# Fitting a minibinder to an HxlR family regulator

How does a binder grip a surface that mixes greasy leucines, long charged arginines and glycines with no side chain at all? Each calls for different chemistry, and all lie close together on our target, an HxlR family DNA-binding transcriptional regulator from Actinomycetes.

Target sequence: MPHRELDVDSLRPYCPYYAAAMDMLGRRWAATVLRALLGGATRFSDIAGAVPGMTDKLLSQRLKDLEADGLVERSVQPTTPVRIEYRLTPKGAALGKVLLELNRWALEWVELPADR

The starting design, a helical minibinder of 90 residues: GSEEYEEAVRLTRRLAEKLSDPLRKEFYELQAENIEAMSARGQVSALRDQLEDLLMSAASAREEAGGDEEARSAAEEVMARARRLLAALQ

Here is the predicted structure of the unmutated complex.
Amino acid sequence: MPHRELDVDSLRPYCPYYAAAMDMLGRRWAATVLRALLGGATRFSDIAGAVPGMTDKLLSQRLKDLEADGLVERSVQPTTPVRIEYRLTPKGAALGKVLLELNRWALEWVELPADR
Amino acid sequence: GSEEYEEAVRLTRRLAEKLSDPLRKEFYELQAENIEAMSARGQVSALRDQLEDLLMSAASAREEAGGDEEARSAAEEVMARARRLLAALQ
Repeated sequence: MPHRELDVDSLRPYCPYYAAAMDMLGRRWAATVLRALLGGATRFSDIAGAVPGMTDKLLSQRLKDLEADGLVERSVQPTTPVRIEYRLTPKGAALGKVLLELNRWALEWVELPADR
Repeated sequence: GSEEYEEAVRLTRRLAEKLSDPLRKEFYELQAENIEAMSARGQVSALRDQLEDLLMSAASAREEAGGDEEARSAAEEVMARARRLLAALQ
């Protein structure tokens, strides 16, 4: 270490665990896809219906990203016809609990418009 | 009226009671809290979105129930109530 004292004002706070979690959740629609799975959606079409404004191409990419992060697993059911299902892994379910706490916080602190 | 939303809340909590997965139970308990809060605050656009989400979530729960008749029936009641409320909001 140099003998000069570090300039505290030049330091930037950083937590690699927090940053990694935000990288997972911060992709457009990623948290919303996780929430759909938390609610029990398992088929691509059901997940797509739960996330208005997301294209099928983007949903496909988000599911691949979530799978690569170990949050979601894709399985092929041996049915006729073949059925593809997406489910939260244990890691994904643990993150799902955080999303539920975010909803509780939002009920207290976020003001939504009162429409007529 | 407010009785319609109170019934939706009650049915959603009943669905949570019939599910075995604690995370799924908590998910539906929170949906009931959302409806209750949005209804009390007169948040009609938010209620419409929440009821559509609930309808889709309950449909998933019904399919997942398989032979669990109690869970299946509870999910169907939620779906029917959500559909009625959505129709009334149009």

All structures and binding outcomes here are computed predictions, not experimental measurements.

The binder faces the target mainly with its second and third helices and the loop between them. Each trial makes one or more mutations in the working design, the best binder so far, and they carry forward only if the prediction improves. Mutated positions always belong to the binder, and target residues are identified as such.

## The far end of helix 3 and the face of helix 2

Trial 1 changes E to Q at position 64, and predicted binding is essentially unchanged. This helix 3 glutamate forms a salt bridge with target R87, whereas the neutral amide hydrogen-bonds to target T42. The charge pair appears replaceable, but with no gain the working design keeps E64.

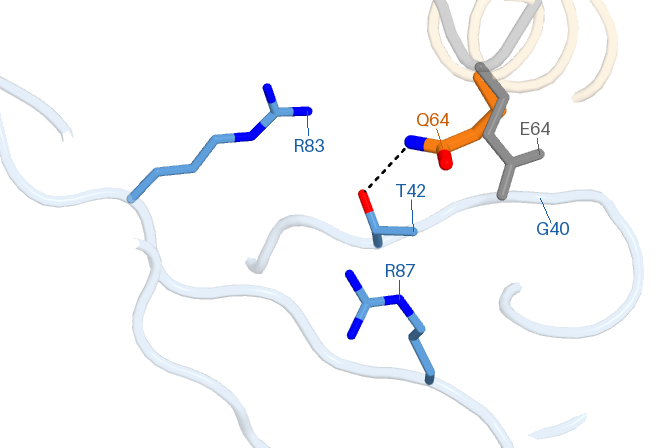
E to Q at position 64 near target T42 and R87, with the old side chain gray, the new one orange and target residues blue. Each close-up shows one of several predicted models, with close polar atoms joined by dashes; the text goes by what most predictions agree on, which may be fewer bonds.

Trial 2 combines R to M at position 24, F to I at position 27 and E to A at position 64. Predicted binding is greatly reduced. In the working design, R24 hydrogen-bonds to the backbone of target L38, F27 rests against target R35, L38 and G39, and E64 pairs with target R87. The variant gives up two polar groups and an aromatic ring, and it cannot be placed reliably on the target.

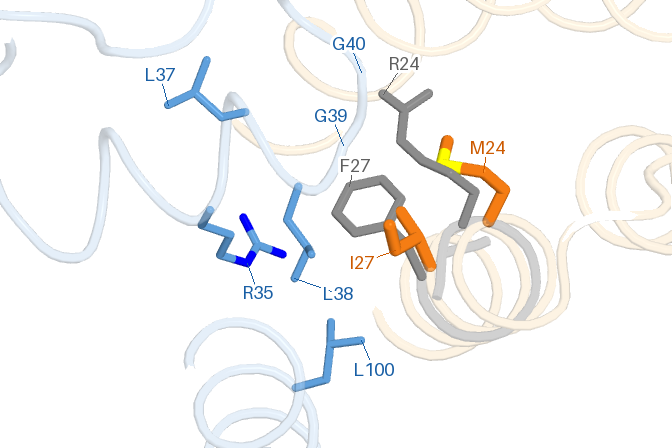
F to I at position 27 and R to M at position 24, with target R35, L38, G39 and G40.

Trial 3 makes L to A at position 30, M to A at position 38 and E to D at position 64, a set expected to hurt badly. L30 lies against target L100, N103 and R104, while M38 only grazes target L112. Shortening both, along with the acid that reaches target R87, may remove too much contact, though there is no dependable model of the complex to inspect.

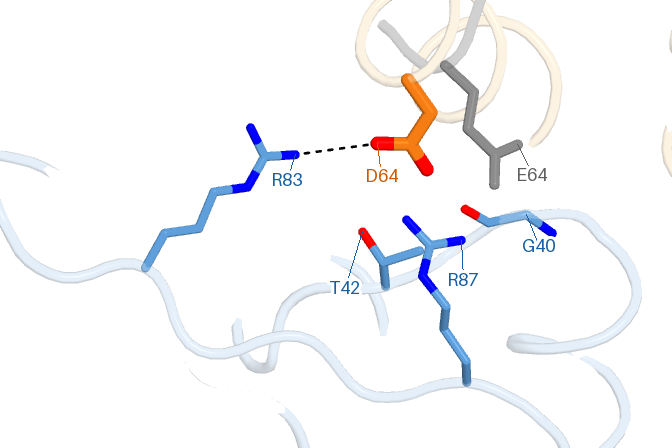
E to D at position 64, with target T42, R83 and R87.

Trial 4 changes only F to S at position 27, and predicted binding falls sharply. The binder's position on the target becomes uncertain. A broad ring can cover target L38, G39 and the hydrocarbon stem of target R35, and a small polar serine probably leaves that patch bare.

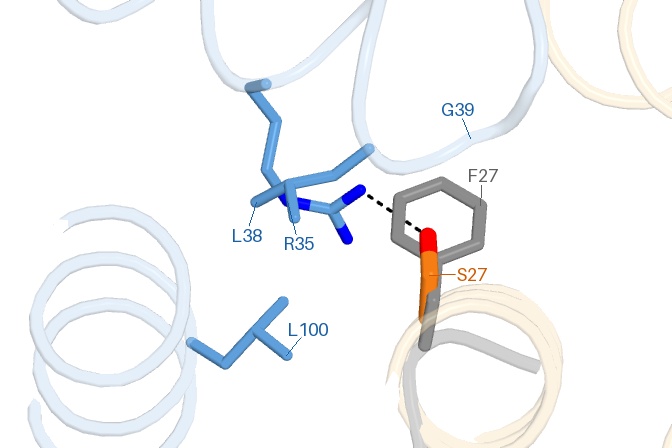
F to S at position 27, with target R35, L38, G39 and L100.

Trial 5 changes L to V at position 30, and predicted binding is greatly improved. Valine meets the same target residues as leucine: L100, N103 and R104. Nearby, binder R24 replaces binder Y28 as a hydrogen-bond partner for the backbone of target G39, and it no longer sits by target G40 or the like-charged target R87. Perhaps the shorter hydrophobic side chain lets helix 2 settle more comfortably. V30 joins the working design.

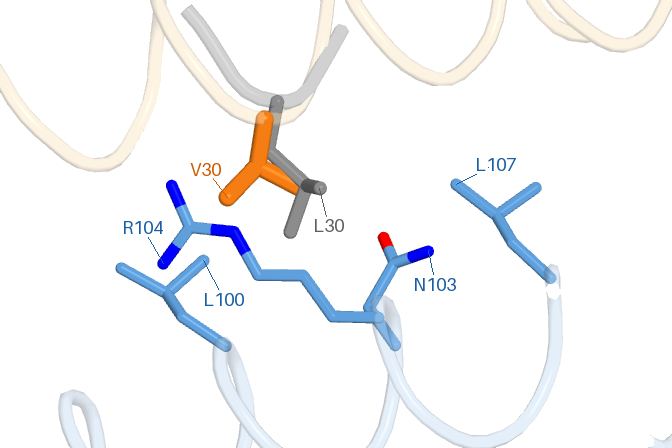
L to V at position 30, with target L100, N103 and R104.

## Helix 3 and the target's glycine loop

Trial 6 brings D to S at position 53, E to Q at position 64 and R to E at position 84. Predicted binding stays about the same, and none is kept. Position 53 trades a salt bridge with target R35 for a hydrogen bond to the backbone of target A50. Q64 bonds to the backbone of target G40, which E64 now hardly reaches, and position 84 on helix 4 has no lasting contact either way. The gains and losses may cancel.

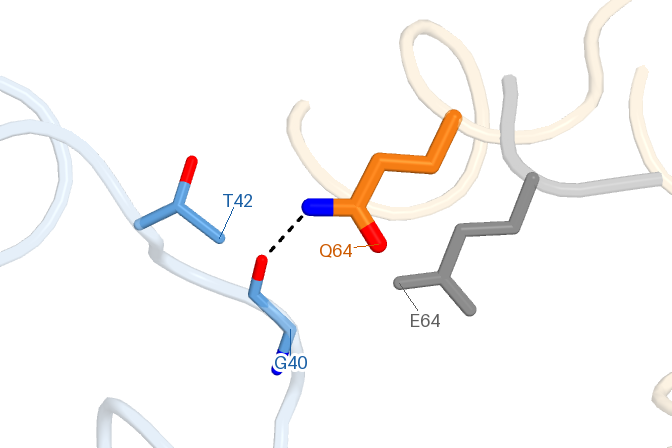
E to Q at position 64, with target G40 and T42.

Trial 7 makes Q to L at position 43, V to R at position 44 and S to F at position 60, which together are expected to help. In the binder's loop, L43 packs against target L112, which glutamine only brushes. R44 makes no steady contact, whereas the V44 backbone bonds to target D115. F60 extends serine's contact with target G40 to target A41 and D46, while binder M56 eases away from target G39.

A leucine suits another leucine, and a flat ring can lie close to the backbone exposed at a glycine. Either could explain the gain, but neither is tested alone. All three mutations carry forward.

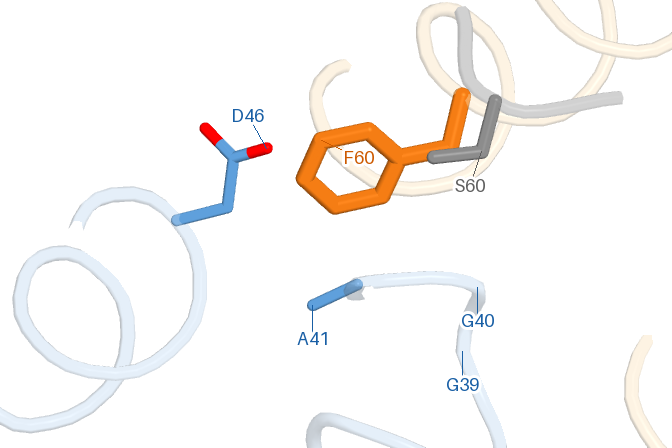
S to F at position 60, with target G40, A41 and D46.

## Along the two contact helices

Trial 8 combines L to I at position 23, E to D at position 33 and E to D at position 64. Predicted binding is reduced. Isoleucine keeps leucine's contacts with target L38 and A93 but loses target K97. D33 preserves a salt bridge to target R104, and D64 loses a marginal touch on target G40. The earlier branching of isoleucine may fit less well, though the shorter acids could contribute.

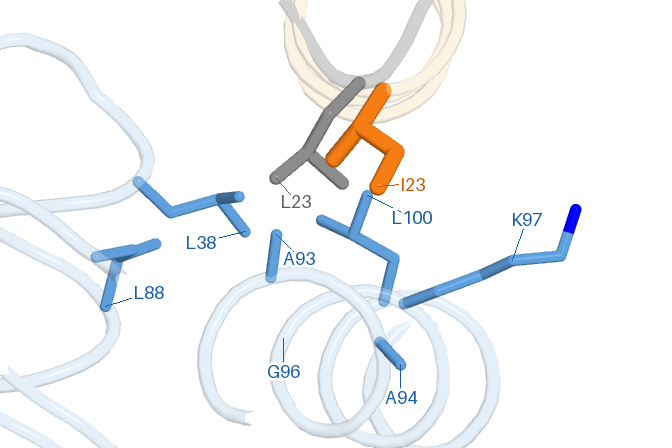
L to I at position 23, with target L38, A93 and K97.

Trial 9 makes V to E at position 30, S to T at position 45 and D to A at position 49, and predicted binding drops steeply. No trustworthy arrangement of the complex emerges. Beforehand, S45 scarcely reaches target R116 and D49 has no steady partner, so suspicion falls on position 30. Burying a carboxylate against target L100 would plausibly be costly, even with target R104 nearby.

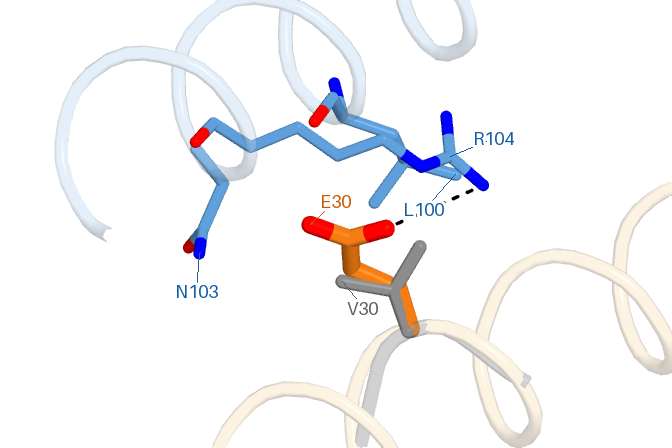
V to E at position 30, with target L100, N103 and R104.

Trial 10 introduces E to D at position 29, N to R at position 34 and F to G at position 60. These are expected to hurt a great deal. Position 34 still touches target L107, but it loses its hydrogen bond to target N103 and brings a positive charge near target R35. Glycine gives up nearly all the ring's packing on target G40, A41 and D46, while position 29 stays at the fringe of target R104. Repulsion and lost contact seem to outweigh the renewed contacts of binder M56 and E64 with target G49 and R87.

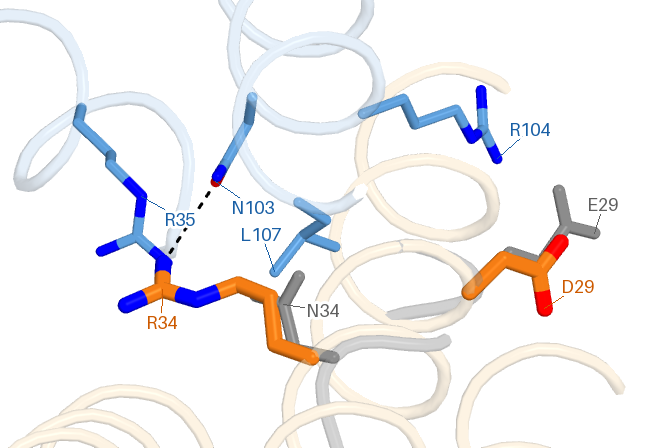
N to R at position 34 and E to D at position 29, with target R35, N103, R104 and L107.

Trial 11 changes E to D at position 26, leaving predicted binding about level. Both acids touch target L100, pair with target R104 and sit near the like-charged target E101. One methylene seems to matter little, and E26 stays.

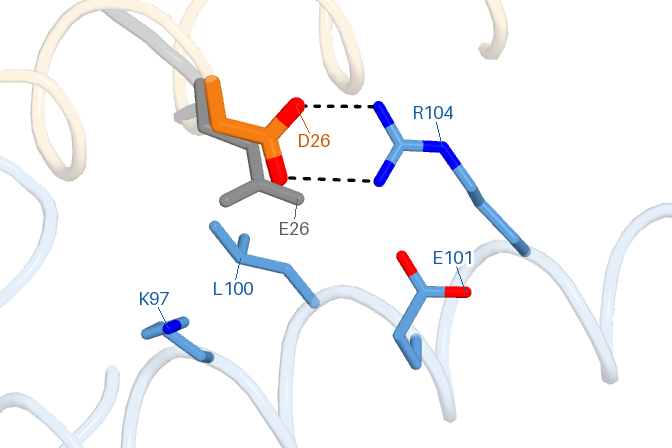
E to D at position 26, with target L100, E101 and R104.

Trial 12 makes L to K at position 23, E to R at position 33 and F to A at position 60. Predicted binding is much reduced. With no reliable placement, we can reason only from the old contacts. Lysine puts a charge where leucine meets target L38 and A93, arginine replaces the acid paired with target R104, and alanine removes the ring from target G40 and A41. Any of these could be costly.

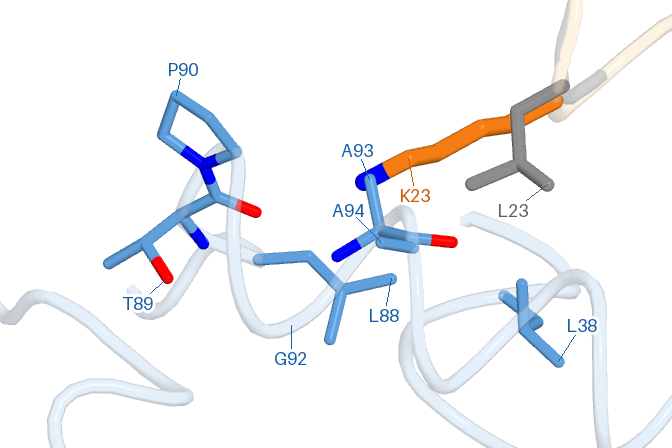
L to K at position 23, overlaid on the working design's pose, with target L38, L88 and A93.

Trial 13 combines N to R at position 34, F to Y at position 60 and E to L at position 63, with a large loss in predicted binding. The modelled complex is again uncertain. Arginine removes the amide that bonds to target N103, tyrosine adds a hydroxyl to the ring on the glycine loop, and leucine replaces an acid at the edge of target R43 and R83. R34 is shared with trial 10, which makes it a suspect, and tyrosine cannot be judged separately.

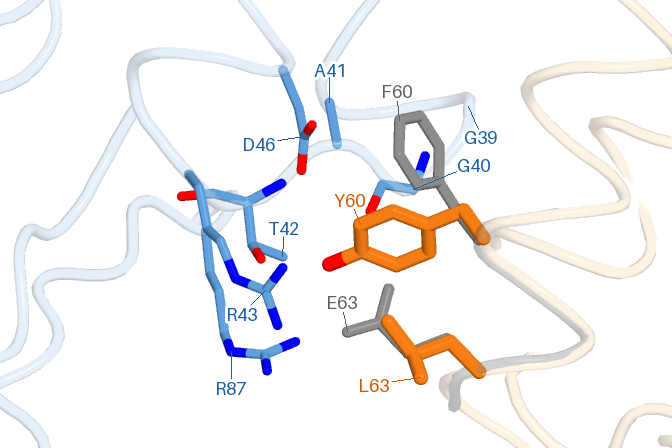
F to Y at position 60 and E to L at position 63, overlaid on the working design's pose, with target G40, A41, R43 and D46.

Trial 14 makes V to L at position 30, Q to W at position 31 and S to E at position 45. Predicted binding is far weaker. Tryptophan leans on target R35 but loses glutamine's hydrogen bond to it, and E45 loses a faint contact with target R116. L30 keeps valine's neighbours, yet it undoes the gain of trial 5 and may account for much of the loss.

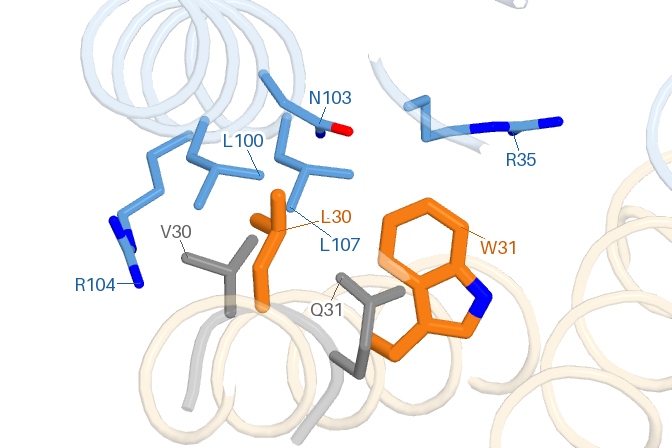
V to L at position 30 and Q to W at position 31, with target R35, L100, N103 and R104.

Trial 15 brings F to D at position 27, R to Y at position 41 and E to L at position 63, and is expected to hurt severely. The variant finds no convincing seat. It lacks the arginine that bonds to the backbone of target L107, the peripheral acid at 63, and the ring that now covers target R35, L38, G39 and L100. Given trial 4, losing that ring may be enough.

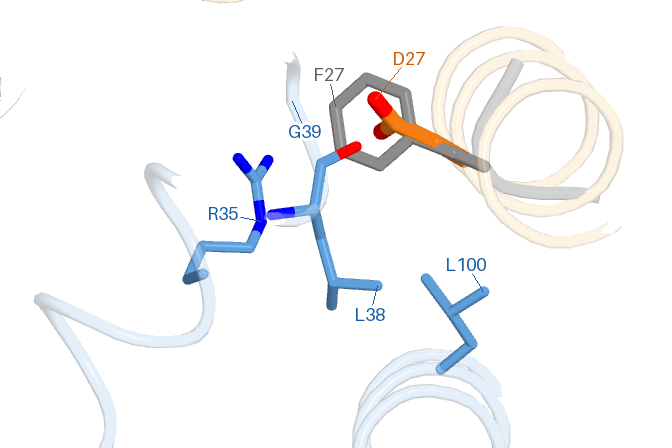
F to D at position 27, overlaid on the working design's pose, with target R35, L38, G39 and L100.

Trial 16 makes R to N at position 24, Q to W at position 31 and A to W at position 37. Predicted binding is greatly reduced, and the new contacts cannot be read with confidence. In the working design, R24 skims target L38 and G40, Q31 bonds to target R35, and A37 just reaches target L107. Two bulky indoles may crowd this face while also costing a hydrogen bond.

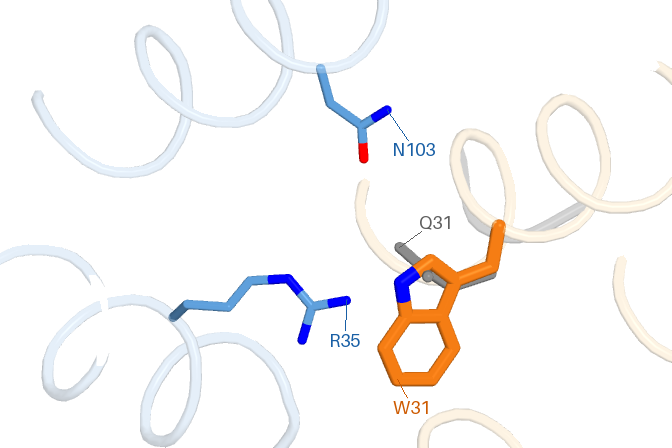
Q to W at position 31, overlaid on the working design's pose, with target R35 and N103.

## Around target G49 and R104

Trial 17 combines E to D at position 26, M to R at position 56 and A to G at position 59. Predicted binding is improved. Where methionine only brushes target G49 and A50, arginine packs against both and hydrogen-bonds to the backbone of target G49. Position 26 keeps its contacts, position 59 has no steady ones before or after, and binder E33 gains packing on target R104.

R56 is the likeliest cause, since it offers both a long stem for packing and donors for a backbone carbonyl, but it is never separated from G59. All three mutations enter the working design.

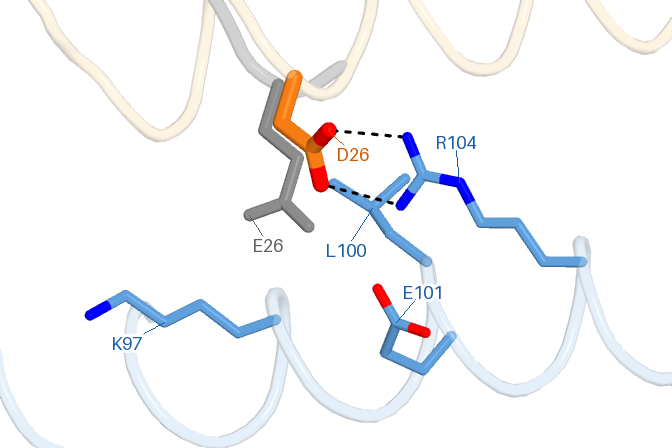
E to D at position 26, with target K97, L100, E101 and R104.

Trial 18 changes D to E at position 26, and predicted binding is effectively unchanged. Glutamate retains the contacts with target L100 and R104 and adds a salt bridge to target K97. An extra charge pair need not pay, perhaps because water competes for both partners. D26 is retained.

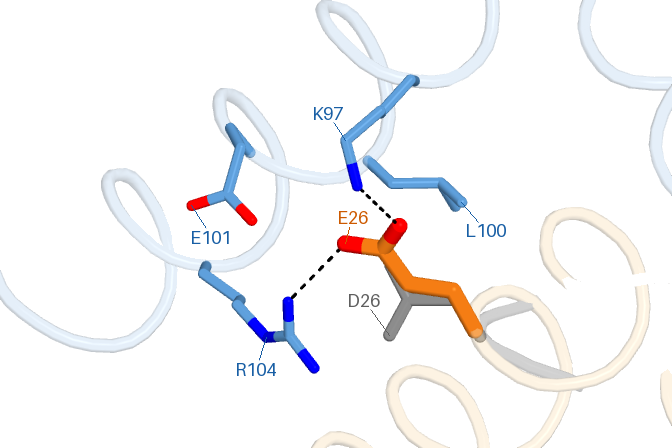
D to E at position 26, with target K97, L100, E101 and R104.

## The whole interface

The best design overall comes from trial 17 and differs from the start by carrying D26, V30, L43, R44, R56, G59 and F60. Its interface is modelled with confidence, and its predicted binding is far better than that of the starting design.

Final sequence: GSEEYEEAVRLTRRLAEKLSDPLRKDFYEVQAENIEAMSARGLRSALRDQLEDLLRSAGFAREEAGGDEEARSAAEEVMARARRLLAALQ

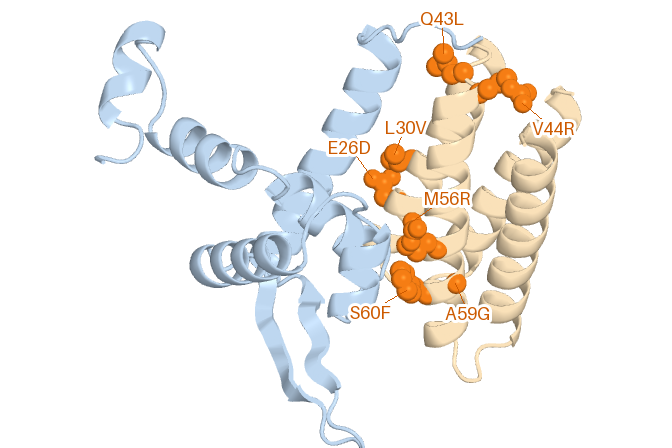
The final complex, with the target pale blue, the binder pale orange and side chains that differ from the start as orange spheres.

The predictions favor a closely fitted hydrophobic strip on helix 2, facing target L38 and L100. Single mutations give the firmest evidence, for the aromatic F27 and the compact V30. Combined mutations suggest keeping L23 too, along with the polar residues that flank the strip: Q31 for target R35, N34 for target N103, an acid at 33 for target R104, and R41 for the backbone of target L107. Either acid serves at position 26.

Beyond helix 2, again judging from grouped mutations, the predictions favor a hydrophobic L43 against target L112, the flat ring of F60 over target G40 and A41, and R56 reaching the backbone of target G49. They argue against stripping the rings at 27 and 60, charging the hydrophobic strip, placing arginine at 33 or 34 opposite target arginines, and crowding 31 and 37 with tryptophan. Side-chain fit appears to matter more to predicted binding here than an additional salt bridge at the rim.